A phenylalanine on a loop near the N-terminus is the landmark of our site, on a helix-turn-helix domain-containing protein from Flavobacteriales. The binder was an antibody Fv, and both of its chains gathered around that ring.

Target: MMIEFISITERIQYIIDNQYNENQKKFAESIGFSPQVVSNIVSGRKSKPSFDVLNAIISTNDDINARWLLTGKGEILKQEQPKQEVANIDYKEKYYKALEKNTELHERIDALQQKLLDSASNMEDNMNRSVG

Starting design: VH: EVQLVQSGAEVKKPGASVKVSCKASGYKNKYLAIHWVRQAPGQGLEWIGGIKPRPGEAFYRRKFQGRVTMTADTSTSTVYMELSSLRSEDTAVYYCARVAPVGNALDYWGQGTLVTVSS VL: DVQVTQSPSSLSASVGDRVTITCRSSESIDPDDPYNRLSWYLHKPGKAPQLLIYEISNRASGVPDRFSGSGSGTDFTLTISSLQPEDFATYYCQQVTENGMTFGQGTKVEIK

Structure prediction before any mutation:
């Protein structure tokens, strides 16, 4: 069993809820993206956000800790961290490292789920042969 | 103020089931996972599992797989934990707790629900 | 699965003492792993547990400065720099991985 306490999309939803009073449209407009782009990330298809979207969020909400948004680690709000310090740490690399780990774990889950489906299909086939 | 309010104490016979509720209030982020942790008399804290209320995805510690079911009712901001085939060693205080948006830690806890399993 | 061991199981101390509780994990914590986290909790009888420290060394909101966390790899420490009357409780470390949560067995801190 894999556990993911809070995902990138849930962290983005947190910002919408607390910084934009749950107003998804206002959030999208503030970061310069369409409401549909934001909806695909947080509500509809749960699309993984591009780094361009994440960079826009960080730039527009300069009190938000980039490390927390990108990796889930650290405090939500900056603790005397200027934006220049954030640029000195390659958070893009850390974000993609986190995505690689997430992808690996999802592949392991998919493999286990396929084994379960194969087992259930084998049982169903045996039942059908018995009836038929 | 963030509050997790649990249902009241339960007394059960071995072999029965118990369903404990946990109602969340005082915060906007109701999609955050709710975890269940218990403490048997004289023992430490033991994690049981958790649920993300939206989309209702639950995950259980292997020890409890097959005996525990967690569900969510988003319209009432309530999650439930049901433990079946109860044994005396299931006697414990059961807590629900919210996942913090930082650190994957449990930042707010319910008051606890005592479940007693005795003949 | 991860095993987490606390030491000592109990201790007696006086108000004003420096108290140190250790936590050892069977698996090393990589600080860059998004799923591997270590936290500390306080638990008093009849009350819900309370988060003290998350991600090894960060104090939760409202937690006094006398509580600090440190460590790396497999060895971690909670320190109470000057024990107060309200600090008598059982303390738990917790490690989270992609496979779930594991609590240490607890350390009971009693007044001498």
């Amino acid at each position: 069993m894999m556990i993911e306490f809070i995902s990138i999309t849930e962290r983005i939803q947190y910002i919408i809820d607390n910084q934009y009073n749950e107003n998804q449209k206002k959030f999208a407009e503030s970061i310069g993206f369409s409401p549909q782009v934001v909806s695909n990330i947080v509500s509809g298809r749960k699309s993984k956000p591009s780094f361009d979207v994440l960079n826009a969020i960080i730039s527009t909400n300069d009190d938000i800790n980039a490390r927390w948004l990108l990796t889930g680690k650290g405090e939500i709000l900056k603790q005397e961290q200027p934006k220049q310090e954030v640029a000195n740490i390659d958070y893009k690399e850390k974000y993609y490292k986190a995505l690689e780990k997430n992808t690996e774990l999802h592949e392991r889950i998919d493999a286990l789920q396929q084994k379960l489906l194969d087992s259930a299909s084998n049982m169903e086939d045996n039942m059908n042969r018995s009836v038929g | 103020e963030v509050q997790l309010v649990q249902s009241g104490a339960e007394v059960k016979k071995p072999g029965a089931s118990v369903k404990v509720s946990c109602k969340a209030s005082g915060y906007k982020n109701k999609y955050l996972a709710i975890h269940w942790v218990r403490q048997a008399p004289g023992q430490g804290l033991e994690w049981i599992g958790g649920i993300k209320p939206r989309p209702g995805e639950a995950f259980y510690r292997r020890k409890f797989q097959g005996r525990v079911t967690m569900t969510a009712d988003t319209s009432t901001s309530t999650v439930y934990m049901e433990l079946s085939s109860l044994r005396s060693e299931d006697t414990a205080v059961y807590y629900c707790a919210r996942v913090a948006p930082v650190g994957n830690a449990l930042d707010y806890w319910g008051q606890g629900t005592l479940v007693t399993v005795s003949s | 699965d991860v095993q987490v061991t606390q030491s000592p199981s109990s201790l007696s101390a006086s108000v004003g003492d420096r108290v140190t509780i250790t936590c050892r994990s069977s698996e090393s914590i990589d600080p860059d792993d998004p799923y591997n986290r270590l936290s500390w909790y306080l638990h008093k009888p009849g009350k819900a547990p309370q988060l003290l420290i998350y991600e090894i060394s960060n104090r939760a909101s409202g937690v006094p400065d006398r509580f600090s966390g440190s460590g790396s790899g497999t060895d971690f420490t909670l320190t109470i720099s000057s024990l107060q009357p309200e600090d008598f409780a059982t303390y738990y470390c917790q490690q989270v991985t992609e496979n779930g949560m594991t609590f240490g067995q607890g350390t009971k801190v009693e007044i001498k």

That phenylalanine is the target's Phe5, with residues numbered sequentially along each chain. Every structure here was modelled, and every effect on binding is an estimate that has not been tested experimentally. Each step was compared with the baseline, meaning the best design up to that point.

## Step 1: Light-chain Y35G

Light-chain Tyr35 lay against target Glu4, Lys101 and Leu105 and hydrogen-bonded to Asn102. With Y35G, predicted binding was weaker. No reliable pose emerged, but glycine presumably left that surface uncovered.

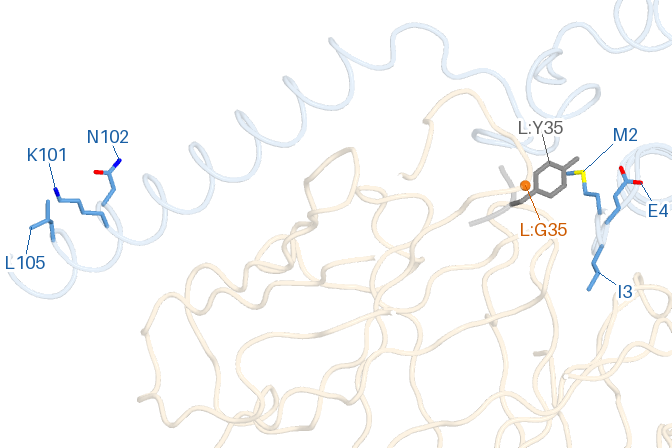
Light-chain Y35G near target Glu4, Lys101 and Asn102, with the old side chain gray, the new residue orange and target residues blue. Each close-up shows one of several predicted models, with close polar atoms joined by dashes; some don't hold up in repeat predictions, and the text doesn't count them.

## Step 2: Heavy-chain V99F + light-chain D33V

Heavy-chain Val99 touched target Phe5, while the backbone of light-chain Asp33 hydrogen-bonded to target Lys73. Together, the changes were expected to reduce affinity sharply. The complex could not be placed with confidence; crowding at Phe5 is plausible, though neither change was tested alone.

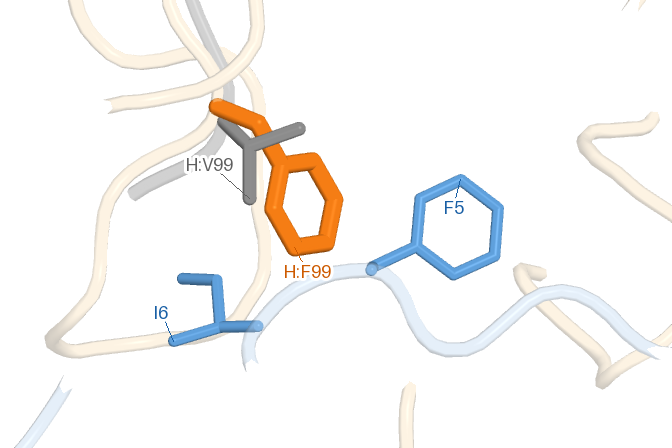
Heavy-chain V99F beside target Phe5 and Ile6.

## Step 3: Light-chain E55H

Light-chain Glu55 rested on target Lys73 and hydrogen-bonded to the backbone of Gly74. Histidine gave weaker predicted binding and an uncertain pose. A carboxylate probably suited both the backbone and the nearby positive charge better.

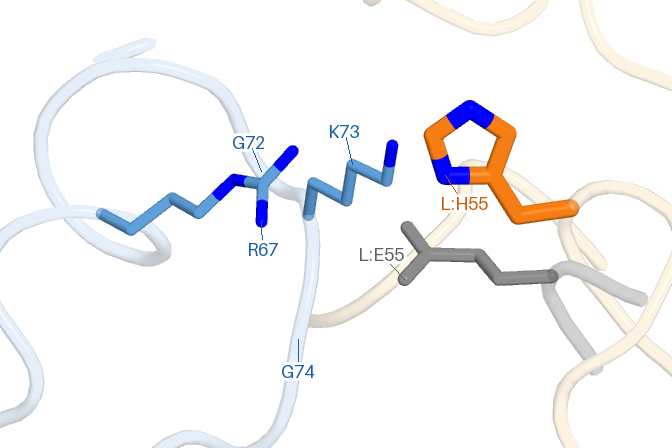
Light-chain E55H with target Lys73 and Gly74.

## Step 4: Heavy-chain N29D + light-chain D32N

Heavy-chain Asn29 touched target Tyr14 and hydrogen-bonded to Asp17 and Asn18; light-chain Asp32 formed salt bridges with target Lys94 and Lys97. Trading amide and acid was expected to reduce affinity. Without a dependable pose, two explanations remained: a new negative charge beside Asp17, or a lost one beside the lysines.

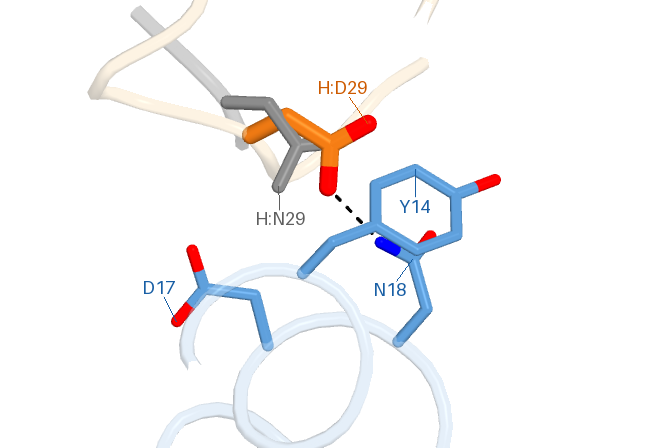
Heavy-chain N29D near target Tyr14, Asp17 and Asn18.

## Step 5: Heavy-chain G103F

Heavy-chain Gly103 only grazed target Gly72. When it became phenylalanine, predicted binding was far weaker. The geometry was unresolved, but CDR-H3 may have needed glycine's small size or backbone freedom.

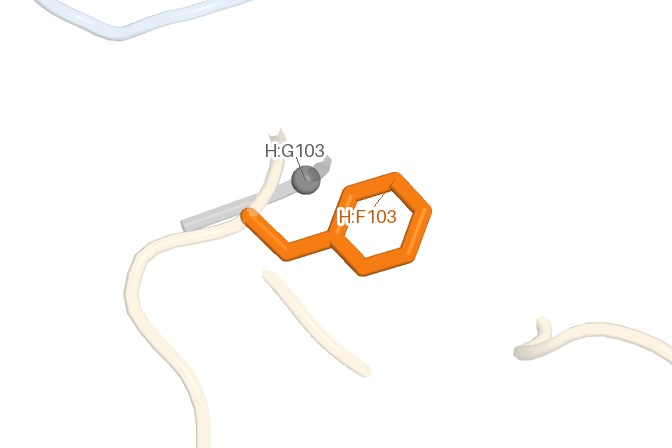
Heavy-chain G103F, with no target residue near enough to draw.

## Step 6: Heavy-chain Y31N + K52S

Heavy-chain Tyr31 met target Glu10 and Gln13 and hydrogen-bonded to the backbone of Glu10 and Tyr14. Heavy-chain Lys52 touched target Phe5, bonded to the Glu4 backbone and formed a salt bridge with Glu10. Shortening both was expected to reduce affinity greatly. No trustworthy pose resulted, though the smaller side chains probably could not reach those partners.

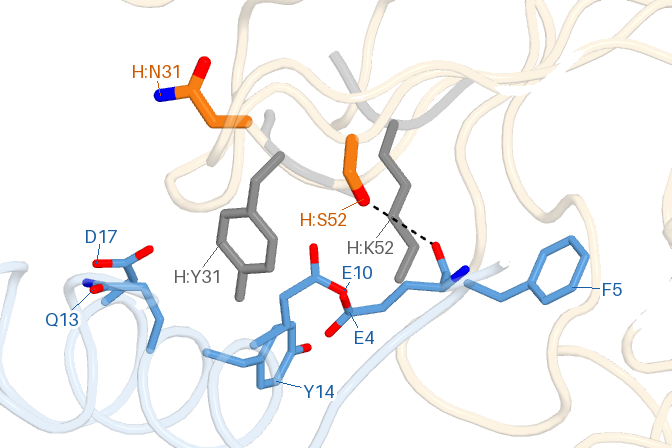
Heavy-chain Y31N + K52S with target Glu4, Phe5, Glu10 and Gln13.

## Step 7: Heavy-chain N29F

What about a ring in place of heavy-chain Asn29, beside target Tyr14, Asp17 and Asn18? Predicted binding was much weaker, and the placement doubtful. Neither phenylalanine nor the earlier aspartate offers asparagine's side-chain hydrogen-bond donor, which suggested a preference for the amide.

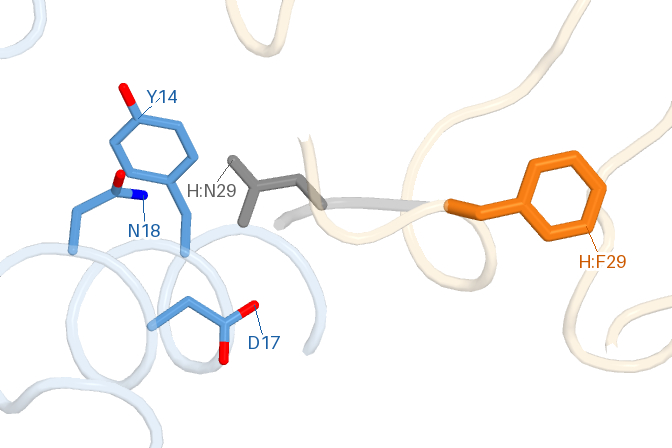
Heavy-chain N29F laid onto the earlier design's pose, near target Tyr14, Asp17 and Asn18.

## Step 8: Heavy-chain A33P

Heavy-chain Ala33 had no consistent contact with the target. Proline was expected to enhance affinity, and A33P entered the baseline.

The new ring settled against target Ile6. Heavy-chain Leu32 now reached target Tyr14, and heavy-chain Arg54 hydrogen-bonded to target Gln13 and the Val42 backbone, while heavy-chain Tyr31 released target Glu10 and Tyr14. Proline may have both added nonpolar contact and reshaped CDR-H1.

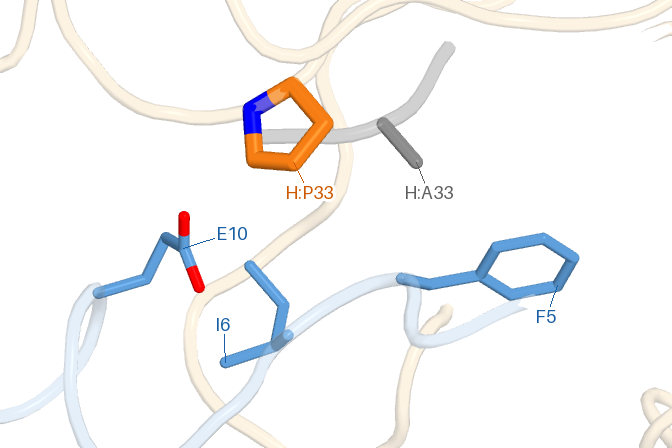
Heavy-chain A33P beside target Phe5, Ile6 and Glu10.

## Step 9: Heavy-chain N104Y

Heavy-chain Asn104 sat against target Phe5. Tyrosine left predicted binding about the same and was not kept. It touched Phe5 and Ile6 and bonded to the Ile6 backbone, but losses elsewhere, including the bond from light-chain Tyr35 to target Asn102, may have offset that.

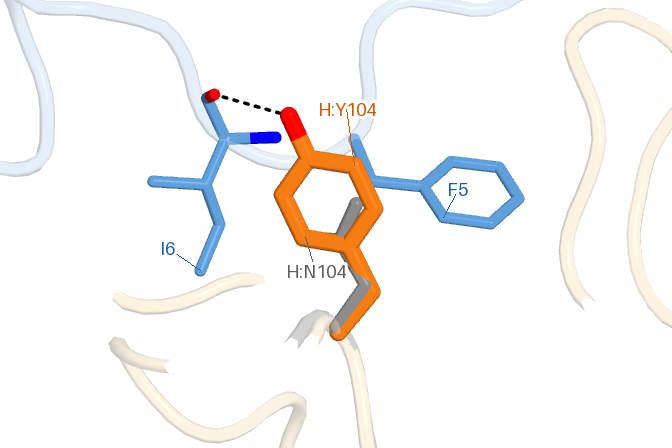
Heavy-chain N104Y at target Phe5 and Ile6, with the old binder laid onto the new pose.

## Step 10: Heavy-chain K52L + light-chain N58D

Heavy-chain Lys52 still engaged target Glu4, Phe5 and Glu10, whereas light-chain Asn58 had no regular partner. Far weaker predicted binding followed, with no settled pose. As in step 6, losing the salt bridge was a reasonable suspect, but the lysine was never changed alone.

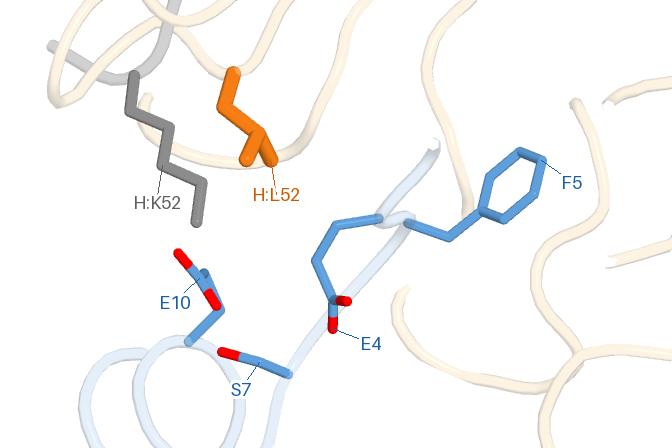
Heavy-chain K52L near target Glu4, Phe5 and Glu10.

## Step 11: Heavy-chain Y31N

By now, heavy-chain Tyr31 leaned only on target Gln13. On its own, Y31N was expected to reduce affinity. Asparagine found no lasting contact, and although others appeared elsewhere, those gained by heavy-chain Leu32 and Arg54 in step 8 disappeared. The ring may have helped position those residues.

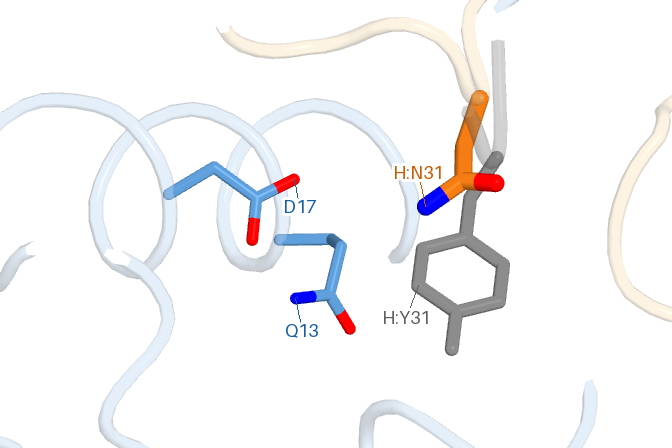
Heavy-chain Y31N with target Gln13 and Asp17.

## Step 12: Light-chain R37F

Light-chain Arg37 lay against target Lys73, their positive charges close together. Predicted binding was stronger with phenylalanine, so R37F was carried forward.

The ring kept the Lys73 contact, probably without the repulsion. Light-chain Asp32 and Asp33 also gained salt bridges to target Arg67 and Lys101, respectively, and heavy-chain Val99 regained target Phe5.

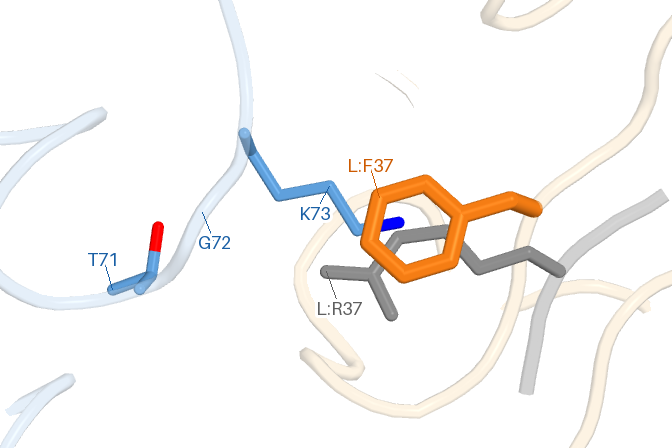
Light-chain R37F beside target Thr71, Gly72 and Lys73.

## Step 13: Light-chain Y35G + M101L

Light-chain Tyr35 now contacted target Met2, Glu4, Lys101 and Asn102, and light-chain Met101 touched target Phe5. This pair was expected to reduce affinity substantially. Leucine still met Phe5, but glycine merely brushed Met2, and the salt bridges from step 12 vanished. Together with step 1, that pointed toward the missing tyrosine, without clearing leucine.

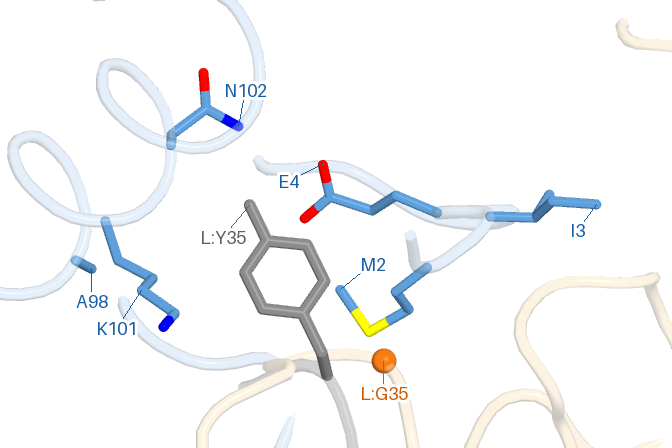
Light-chain Y35G near target Met2, Glu4, Lys101 and Asn102.

## Step 14: Heavy-chain F59L

Heavy-chain Phe59 covered target Met1 and Ile3. Leucine made predicted binding much weaker. It contacted target Phe5 instead, and the backbone hydrogen bond between light-chain Glu98 and target Ile3 was lost. The broad aromatic face had probably held the target's N-terminus in place.

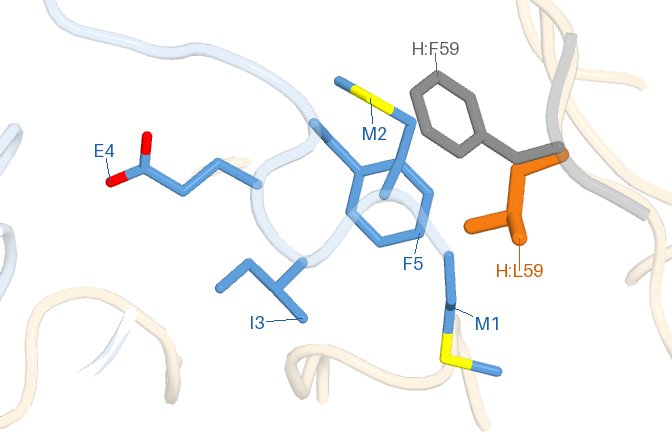
Heavy-chain F59L with target Met1, Ile3 and Phe5.

## Step 15: Light-chain N36L

Light-chain Asn36 hydrogen-bonded through its backbone to target Lys73. Predicted binding was essentially unchanged with leucine, and the baseline stayed. The bond survived, presumably because it did not depend on the side chain.

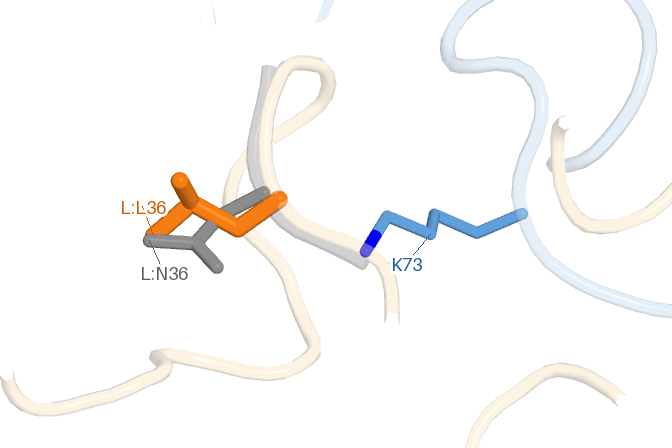
Light-chain N36L beside target Lys73.

## Step 16: Heavy-chain A100F

Heavy-chain Ala100 made only glancing contact with target Ile6. Enlarging it was expected to reduce affinity. Phenylalanine reached target Ile76, but heavy-chain Pro101 traded that contact for target Trp68, and heavy-chain Val99 lost target Phe5. The added bulk seemed to displace existing packing.

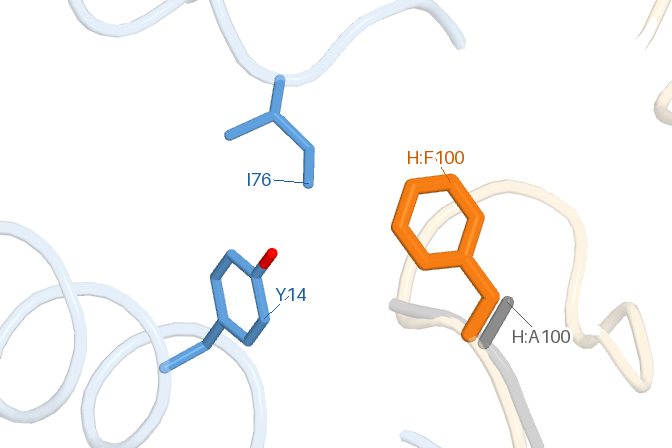
Heavy-chain A100F near target Tyr14 and Ile76.

## Step 17: Light-chain N58S + V96T

Light-chain Asn58 skimmed target Glu75, and light-chain Val96 touched target Phe5. With serine and threonine, predicted binding was stronger, and both joined the baseline. Each kept its predecessor's contact, while light-chain Tyr35 gained target Ile3 and light-chain Phe37 gained target Gly72. The local contacts did not explain the result, and neither change could be credited separately.

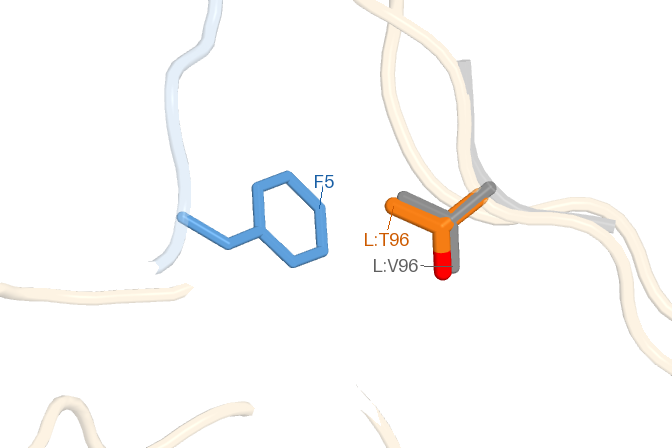
Light-chain V96T beside target Phe5.

## What the predictions favored

The best design carried heavy-chain A33P and light-chain R37F + N58S + V96T. Its predicted binding was far stronger than the starting design's, with moderate confidence in the modelled interface.

Best design: VH: EVQLVQSGAEVKKPGASVKVSCKASGYKNKYLPIHWVRQAPGQGLEWIGGIKPRPGEAFYRRKFQGRVTMTADTSTSTVYMELSSLRSEDTAVYYCARVAPVGNALDYWGQGTLVTVSS VL: DVQVTQSPSSLSASVGDRVTITCRSSESIDPDDPYNFLSWYLHKPGKAPQLLIYEISSRASGVPDRFSGSGSGTDFTLTISSLQPEDFATYYCQQTTENGMTFGQGTKVEIK

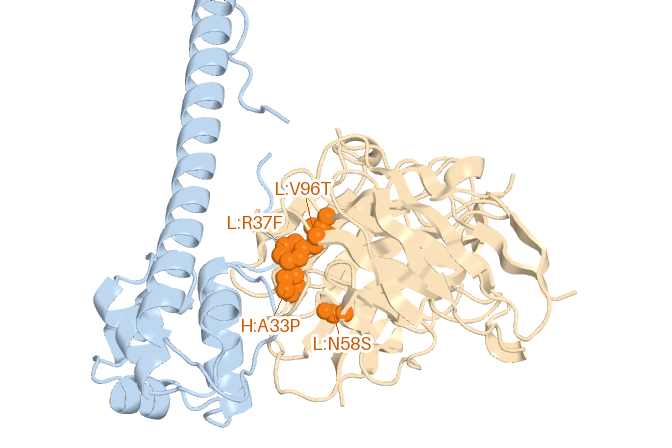
The whole final complex, with the target pale blue, the binder pale orange and side chains that differ from the start as orange spheres.

Along the target's N-terminal loop, the predictions favored aromatic rings at heavy-chain 59 and light-chain 35, proline at heavy-chain 33 against target Ile6, and a snug wall around target Phe5 that included heavy-chain His35 and Trp47 and light-chain Thr96 and Met101. On the adjoining helix, they favored an amide at heavy-chain 29, tyrosine at heavy-chain 31 and, less certainly, lysine at heavy-chain 52 opposite target Glu10. Around target Lys73, they preferred an acid at light-chain 55 and an uncharged ring at light-chain 37.

They argued against trimming the contacting aromatics, placing a positive charge beside target Lys73, or putting bulky rings at heavy-chain 100, 103 and possibly 99. At those CDR-H3 positions, the predictions favored keeping the side chains small.